# Design review: a nanobody against outer membrane lipoprotein Blc

Target, bacterial outer membrane lipoprotein Blc: MKKILQCIRYLALFTLPATLSGCLGYPAGVAPVSDFDINRYLGKWYEIARLDHPFERGLSEVTAEYSLREDDSVKVLNQGYSAADSEWESATGVARFVTGTDQGYLKVSFFGPFYGSYVVFELDHDNYEWAFVSGPNHDYLWLLSRSPHPDEALKARFVSTAKARGFDTTALIFVEHGALAPPSP

Starting nanobody, numbered sequentially rather than by an antibody scheme: DVQLVESGGGLVQPGGSLRLSCAASGFDVSKYIMGWFRQAPGKEREFIGAIIWRSGATFYAVSVKGRFTISRDNSKNTLYLQMNSLRPEDTAVYYCAAKSPSSADVDLDSAYWGQGTLVTVSS

A model of the two together, with the target as the first chain:
Amino acid sequence: MKKILQCIRYLALFTLPATLSGCLGYPAGVAPVSDFDINRYLGKWYEIARLDHPFERGLSEVTAEYSLREDDSVKVLNQGYSAADSEWESATGVARFVTGTDQGYLKVSFFGPFYGSYVVFELDHDNYEWAFVSGPNHDYLWLLSRSPHPDEALKARFVSTAKARGFDTTALIFVEHGALAPPSP
Amino acid sequence: DVQLVESGGGLVQPGGSLRLSCAASGFDVSKYIMGWFRQAPGKEREFIGAIIWRSGATFYAVSVKGRFTISRDNSKNTLYLQMNSLRPEDTAVYYCAAKSPSSADVDLDSAYWGQGTLVTVSS
């Protein structure tokens, strides 16, 4: 239902180059931040909380690291620990801006031309110490922080904000950090 | 030696079904992202879908979502593509590919590729 409605919006207007962003989409109430500066967003982020989905299920120690590629796209290095397999997992992908480099709306691929939305809808504009990220719908939500152990006030703000934006905050997983050292990239 | 070997292609009528297989050998498939592509005559290679082998998470192109299903068999190191409600537009050579998840090559230039299996959908 929601995916069909996103494509219907797209079909009701004249298309411009790069209007495929309308089919990628983001949920209602989850608009990308403006004044986004990718250079300040680069480096390592800890995943503090998530709504669970199959590709992260059972992972702890989850981090994302962003760096610029030669063509100005963003290299994405995700890492996490699987206790079930007693192994570290990593995945490398590429992110690209959807509407403009000053908005927190990107798309990410890990395999060929398949992209999913990456939407920064709340951001610490002063210091880039934390970010709230959504995917294409309300099933995808992350709290990212430069610290693996942010204070309880940030977590409370995240939960309150996400609830107000229509996310199911009762399903949040708060990710364990600090028990293990990840492998070097 | 690394090998990906597709099989199961053939001639099928519109509305019919086929199941393709991709047998993997020579590498640890459990550490890879694997996927299906197709190429019709005179067209660019088209992404069909992919699976993260370890987690079983699947992703599909819009053109095949709801009709095609990707699965795997860990005991046989084999990737499957179940194709239902086939249309003449699905006629193509179907390829499997494997990318290490740690590789930055999302365009799959350094991925492993099979030789392909032909699927013809015609009445």

All structures and binding effects described here, however plausible, were computed rather than measured.

## Ile33Tyr + Arg54His

Binder Ile33 in CDR1 rested against target Phe110 and Phe111, while Arg54 in CDR2 formed salt bridges with target Asp85, Glu87 and Glu89. Modelled against the target, the variant showed a loss in affinity.

Tyr33 kept only target Phe111. His54 touched target Leu59 and Glu89 and hydrogen-bonded to the Phe55 backbone, but made no salt bridges. The binder shifted, and its Phe47 lost target Phe111 and Pro113. Either the missing charge or the bulkier ring at 33 could have been responsible.

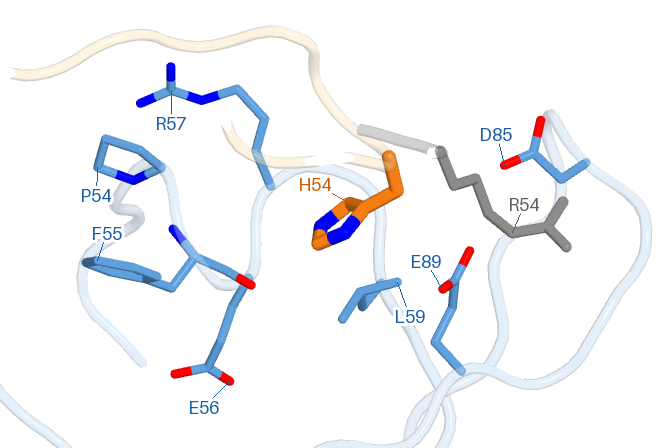
Arg54His, with the old side chain gray, the new one orange and target residues, including Phe55, Leu59, Asp85 and Glu89, blue. Here and below, any dashes link polar atoms that lie close in one sampled model; only those that persist from model to model count as bonds in the text.

## Gly35Asn + Ser55Asp

Binder Gly35 in CDR1 grazed target Phe111, and Ser55 in CDR2 brushed target Pro54 and Phe55. The prediction flagged a large affinity loss.

The variant could not be placed reliably on the target. Asparagine may have crowded target Phe111, or aspartate may have been repelled by the nearby acidic patch.

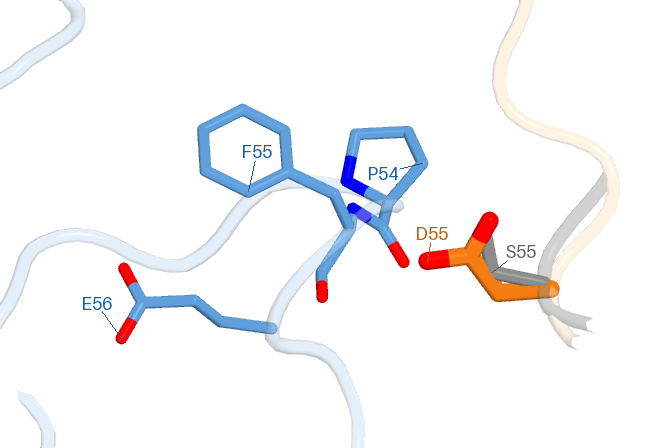
Ser55Asp, laid onto the baseline pose, beside target Pro54, Phe55 and Glu56.

## Ala111Tyr

Binder Ala111 in CDR3 had no lasting contact with the target. The replacement compromised predicted affinity.

Tyr111 reached target Phe111 and hydrogen-bonded to the Gly112 backbone, and binder Ala104 gained target Lys75. However, binder Ser102 lost its bond to target Thr92, and binder Val106 lost both target Phe110 and its backbone pairing with Gly112. The ring apparently made its contacts at the expense of the rest of CDR3.

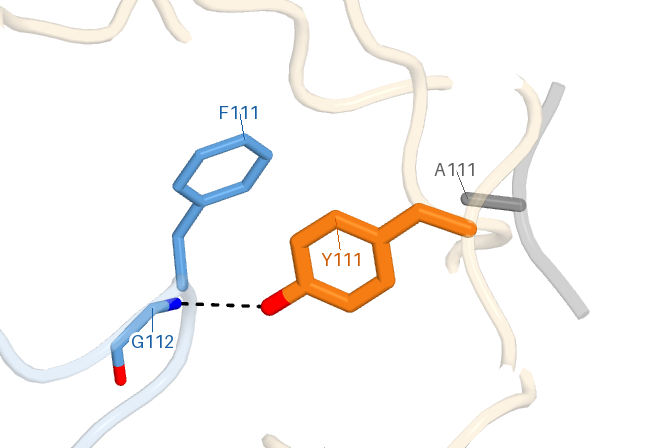
Ala111Tyr with target Phe111 and Gly112.

## Arg54Ser

Binder Arg54, the salt-bridge partner of target Asp85, Glu87 and Glu89, was replaced alone. The computed verdict was strongly detrimental.

No dependable pose emerged. In this baseline Arg54 supplied the only positive charge paired with target Asp85 and Glu89, so a short, neutral serine probably left the acidic patch poorly matched.

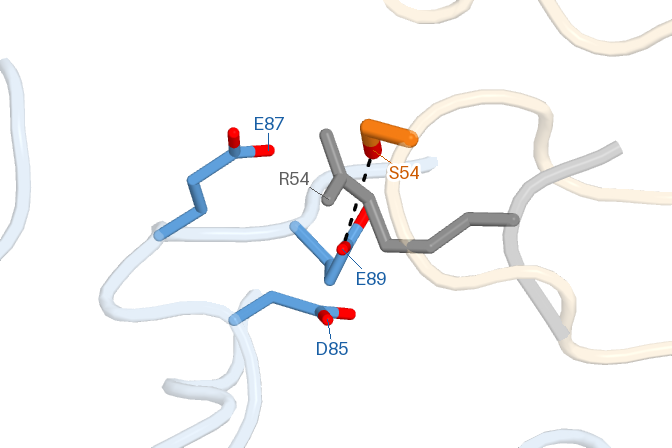
Arg54Ser with target Asp85, Glu87 and Glu89.

## Leu108Pro

Binder Leu108 in CDR3 lay against target Phe111 and Gly112. Leu108Pro left the nanobody a far weaker binder in the prediction.

Its position on the target became uncertain. Proline lacks leucine's hydrophobic reach and restricts the backbone, and either effect could have spoiled the fit around target Phe111.

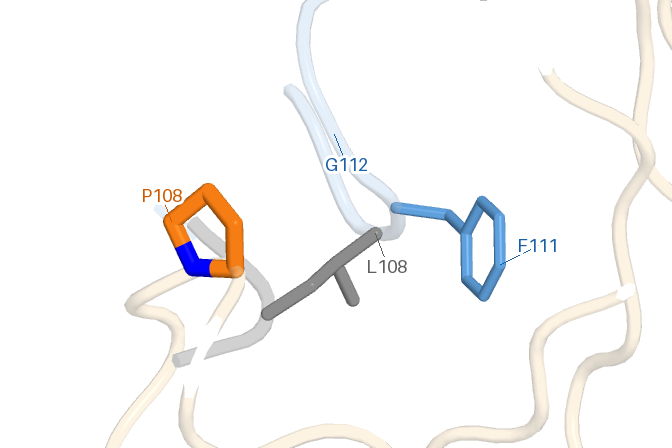
Leu108Pro, superimposed on the baseline pose, with target Phe111 and Gly112.

## Ala97Lys + Lys99Met

In the binder's CDR3, Ala97 only skimmed target Phe111, whereas Lys99 leaned on that ring and hydrogen-bonded to the backbone of target Thr92 and Phe110. Predicted binding moved sharply downward.

There was no trustworthy pose to inspect. Methionine cannot donate lysine's side-chain hydrogen bonds, and Lys97 may have forced a charge against a hydrophobic surface. The variant did not separate these effects.

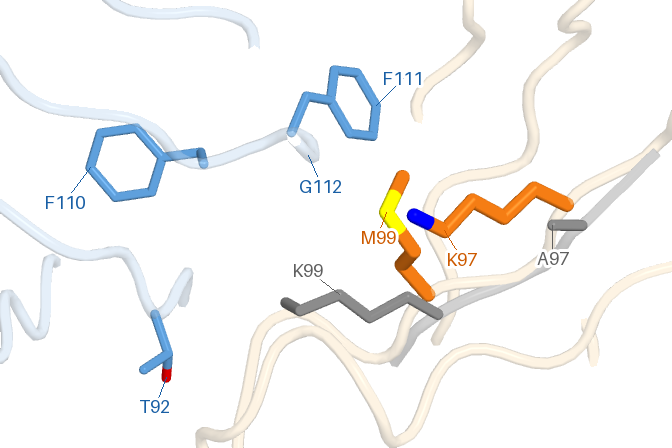
Ala97Lys + Lys99Met with target Thr92, Phe110, Phe111 and Gly112.

## Lys31Arg + Ser102Leu

Binder Lys31 in CDR1 formed a salt bridge with target Glu87, and Ser102 in CDR3 made a backbone hydrogen bond to target Thr92. Assessed against the target, the variant gave a predicted loss in affinity.

Its contacts could not be assigned with confidence. Arginine preserves the charge, which might point to leucine's bulk beside the target strand, but neither replacement was tested alone.

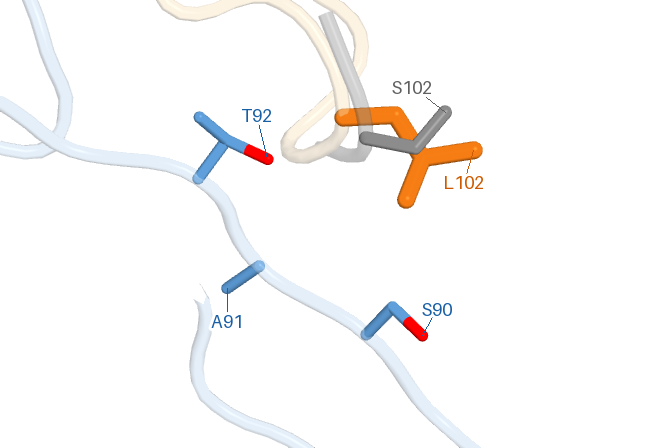
Ser102Leu with target Ser90, Ala91 and Thr92.

## Lys99Phe + Pro101Tyr

Binder Lys99 engaged target Thr92, Phe110 and Phe111, while Pro101, also in CDR3, paired backbone to backbone with target Thr92. The pair was flagged for a large expected affinity loss.

The model settled on no clear pose. Phenylalanine removed lysine's hydrogen-bond donor, and two aromatic rings may have been too large where CDR3 ran close to the target backbone.

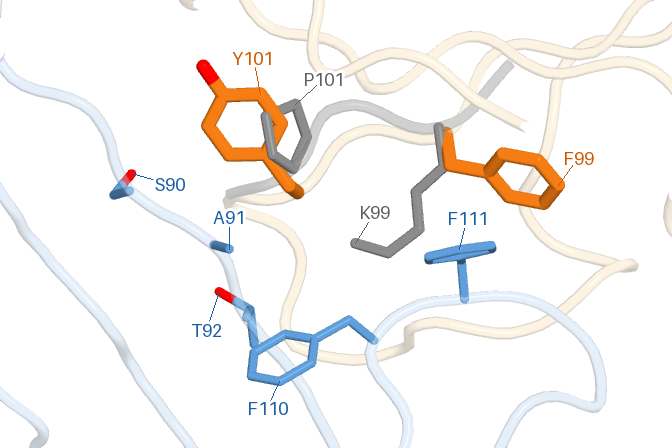
Lys99Phe + Pro101Tyr with target Ser90, Ala91, Thr92, Phe110 and Phe111.

## Ala57Ser + Ala104Thr

Binder Ala57 in CDR2 sat against target Pro54, and Ala104 in CDR3 lightly touched target Arg69, Thr92 and Val94. The replacements severely compromised modelled affinity.

Both added a hydroxyl, and threonine also added a branch that may have fitted poorly. With no reliable pose, the size of the loss went unexplained.

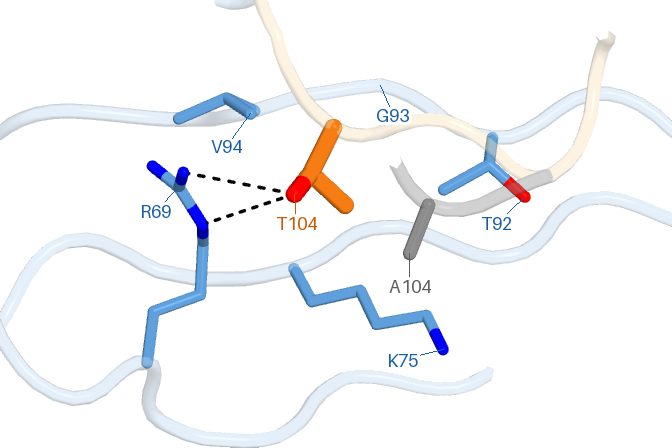
Ala104Thr with target Arg69, Lys75, Thr92 and Val94.

## Pro101Ser + Leu108Pro

Binder Pro101 shared a backbone hydrogen bond with target Thr92, and binder Leu108 covered target Phe111 and Gly112. The predicted verdict was heavily detrimental.

Placement was again uncertain. Leu108Pro had caused a large loss by itself and could account for this one, so little was learned about serine at 101.

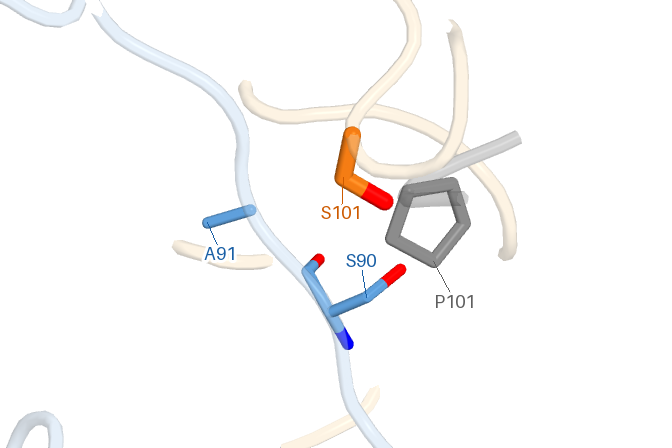
Pro101Ser with target Ser90 and Ala91.

## Ser55Arg + Ala104Pro

Both binder residues had made only glancing contacts, Ser55 with target Pro54 and Phe55, and Ala104 with target Arg69, Thr92 and Val94. The pair left the nanobody a stronger predicted binder, and this variant became the baseline.

Arg55 formed a salt bridge with target Glu89, lay along Phe55 and Leu59, and hydrogen-bonded to the target's Arg57 backbone. Binder Phe59 gained target Phe55, although binder Lys99 lost its bond to target Thr92. Pro104 remained marginal. The contacts suggested that the long, positive Arg55 drove the gain, but a stiffer CDR3 could also have contributed.

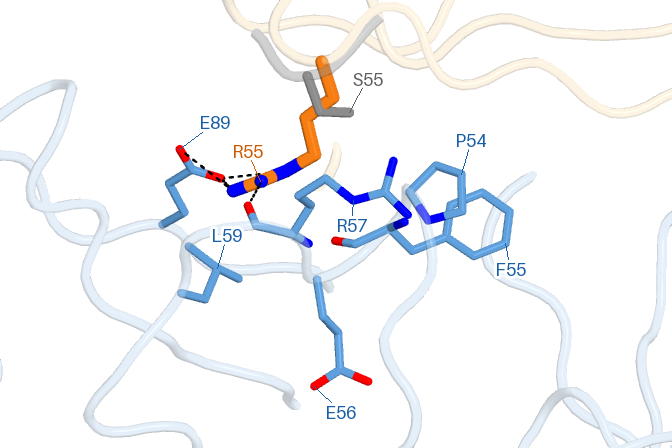
Ser55Arg with target Phe55, Arg57, Leu59 and Glu89.

## Pro101Ala

In the new baseline, binder Pro101 touched target Ala91 as well as pairing with the Thr92 backbone. Computed binding moved sharply upward, and the replacement was carried forward.

Ala101 gave up the contact with target Ala91 but kept the backbone pairing, and binder Lys99 recovered its hydrogen bond to target Thr92. A small residue free of proline's ring probably let CDR3 settle more comfortably along the strand.

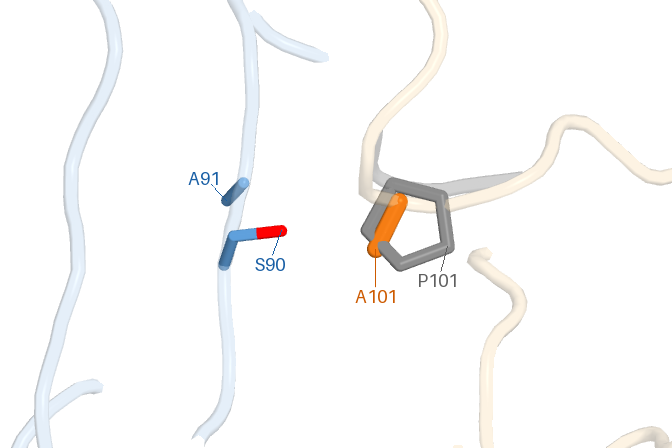
Pro101Ala with target Ser90 and Ala91.

## Ala111Tyr on the Ala101 baseline

Binder Ala111 still made no stable target contact. Modelled against the target, the variant showed a large loss in affinity.

Tyr111 again met target Phe111 and the Gly112 backbone, and the pose shifted. Binder Phe47 lost target Phe114, while binder Val106 lost target Gly93 and its backbone bond with Gly112. That bond broke in both backgrounds, suggesting that tyrosine competed with binder residue 106 for the same target loop.

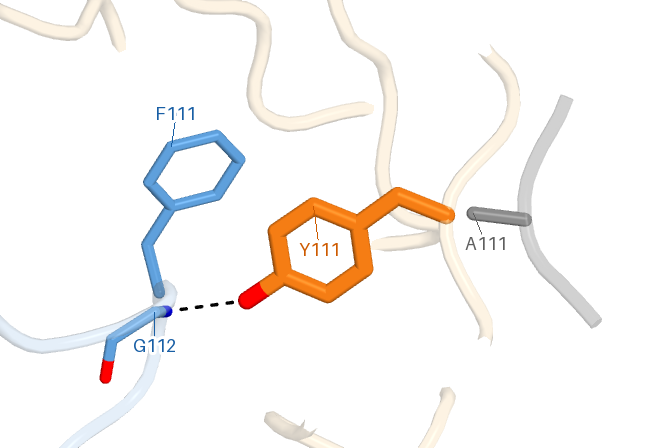
Ala111Tyr beside target Phe111 and Gly112.

## Arg54Ser + Val106Ile

Binder Arg54 still bridged to target Asp85, Glu87 and Glu89. In CDR3, Val106 contacted target Gly93, Val94 and Phe110 and paired with the Gly112 backbone. The prediction flagged an affinity gain, and both replacements entered the baseline.

Ser54 hydrogen-bonded to target Glu89. Ile106 exchanged target Gly93 for Ser109 while keeping the other contacts, and binder Phe59 gained target Phe111. Arg54Ser had been very costly in the starting design, and was probably tolerated here because binder Arg55 now supplied a charge to target Glu89. The larger isoleucine may have improved packing, though its share was not isolated.

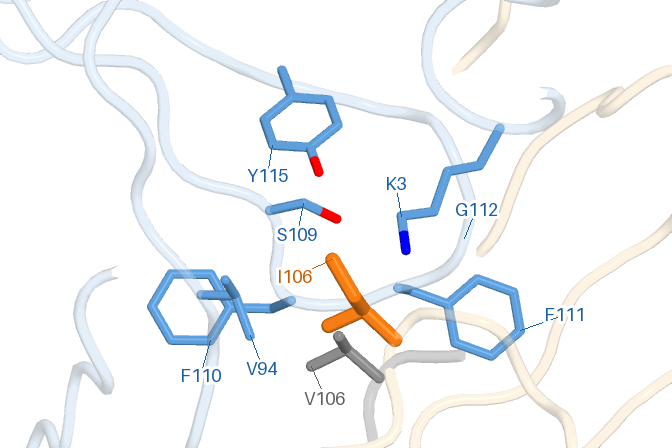
Val106Ile with target Val94, Ser109, Phe110 and Gly112.

## Asp107Glu

Binder Asp107 in CDR3 had no persistent target partner. The replacement left predicted affinity about the same and was not kept.

Glu107 just reached target Arg96 without forming a salt bridge. Extending the same charge at the edge of the interface apparently mattered little.

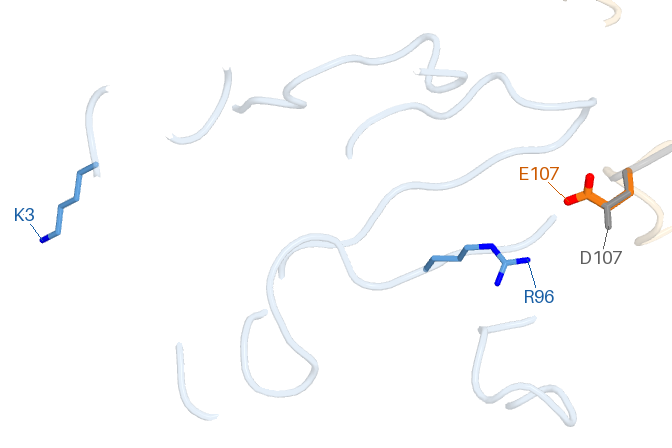
Asp107Glu with target Lys3 and Arg96.

## Thr58Ala + Phe59Arg

In the binder's CDR2, Thr58 brushed target Phe55, while Phe59 nestled among target Phe55, Phe111 and Phe114. The computed verdict was detrimental.

Ala58 made no steady contact, and Arg59 kept target Phe55 and Phe114 but lost Phe111. A charged side chain probably suited this aromatic cluster less well than a ring, although losing the threonine may also have mattered.

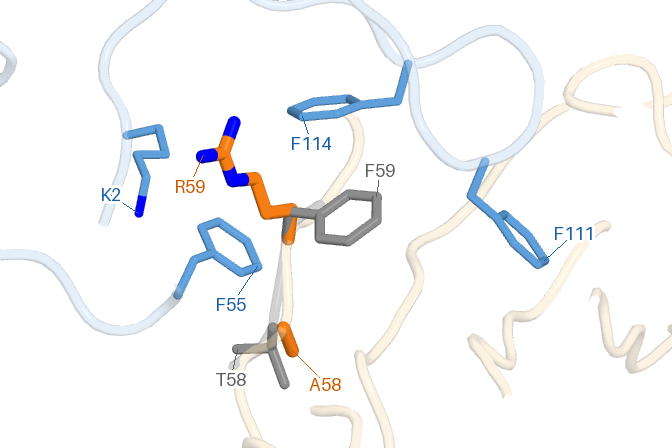
Thr58Ala + Phe59Arg with target Phe55, Phe111 and Phe114.

## Ser102His + Asp107Trp

Binder Ser102 made a backbone hydrogen bond to target Thr92, whereas binder Asp107 had no regular contact. The pair left the nanobody a much weaker predicted binder.

No convincing pose was found. Histidine may have crowded the target strand, as suspected for leucine, or tryptophan may have disturbed the shape of CDR3.

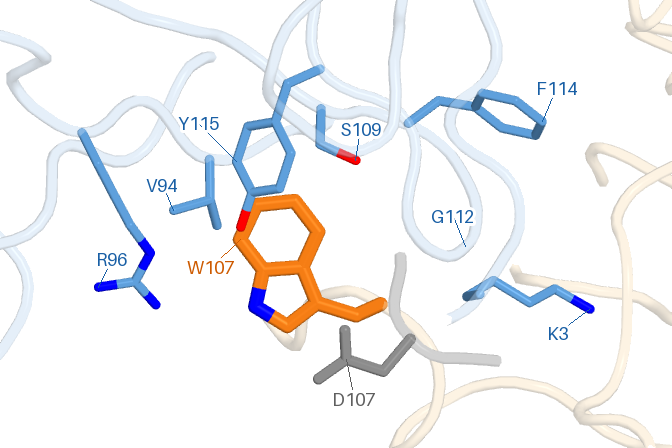
Asp107Trp with target Val94, Arg96, Ser109, Phe114 and Tyr115.

## Arg54Ser + Ser55Arg + Pro101Ala + Ala104Pro + Val106Ile

The best design carried these five replacements. It was predicted to bind far better than the starting nanobody, with a confidently modelled interface.

Final sequence: DVQLVESGGGLVQPGGSLRLSCAASGFDVSKYIMGWFRQAPGKEREFIGAIIWSRGATFYAVSVKGRFTISRDNSKNTLYLQMNSLRPEDTAVYYCAAKSASSPDIDLDSAYWGQGTLVTVSS

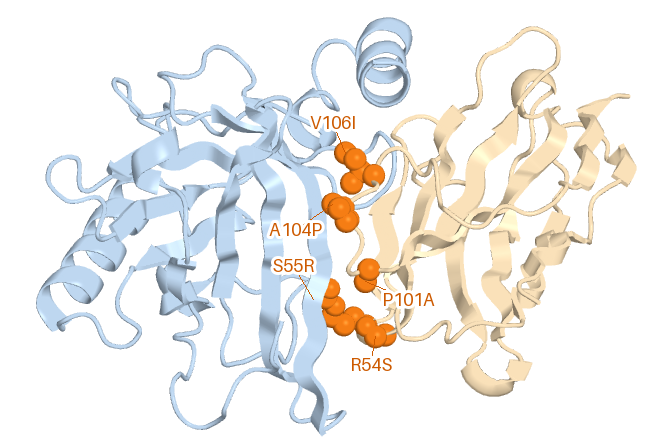
The final complex, with the target pale blue, the binder pale orange and the side chains that differ from the start as orange spheres.

## What the predictions favored against Blc

The predictions favored a hydrophobic cradle for the target loop from Phe110 to Phe114. Binder Ile33, Ala50, Phe59 and Leu108, with framework Phe37 and Phe47, surrounded target Phe111, while the branched binder Ile106 covered target Val94 and Phe110. Binder Ile52, Ala57 and Phe59 extended this nonpolar surface to target Phe55.

The target's acidic patch called for positive charge. Binder Lys31 paired with target Glu87, and a CDR2 arginine paired with target Glu89. Serine at binder position 54 was accepted only in a design that also had Arg55 and Ile106.

In CDR3, the favored arrangement was lysine at 99 to bond with the target backbone, small residues at 101 and 102 beside target Thr92, and an intact backbone bond from 106 to target Gly112. Alanine at 101 was the only gain traced to a single replacement. Proline at 104 was compatible, and either acidic residue served at 107.

The predictions argued against proline at binder position 108, tyrosine at 111, and removing the only arginine facing target Glu89. Less certainly, because these came in pairs, they also disfavored replacing binder Lys99 or Phe59, placing an acid at 55, adding hydroxyls at 57 and 104, and adding bulk at 33, 35, 97, 101, 102 or 107.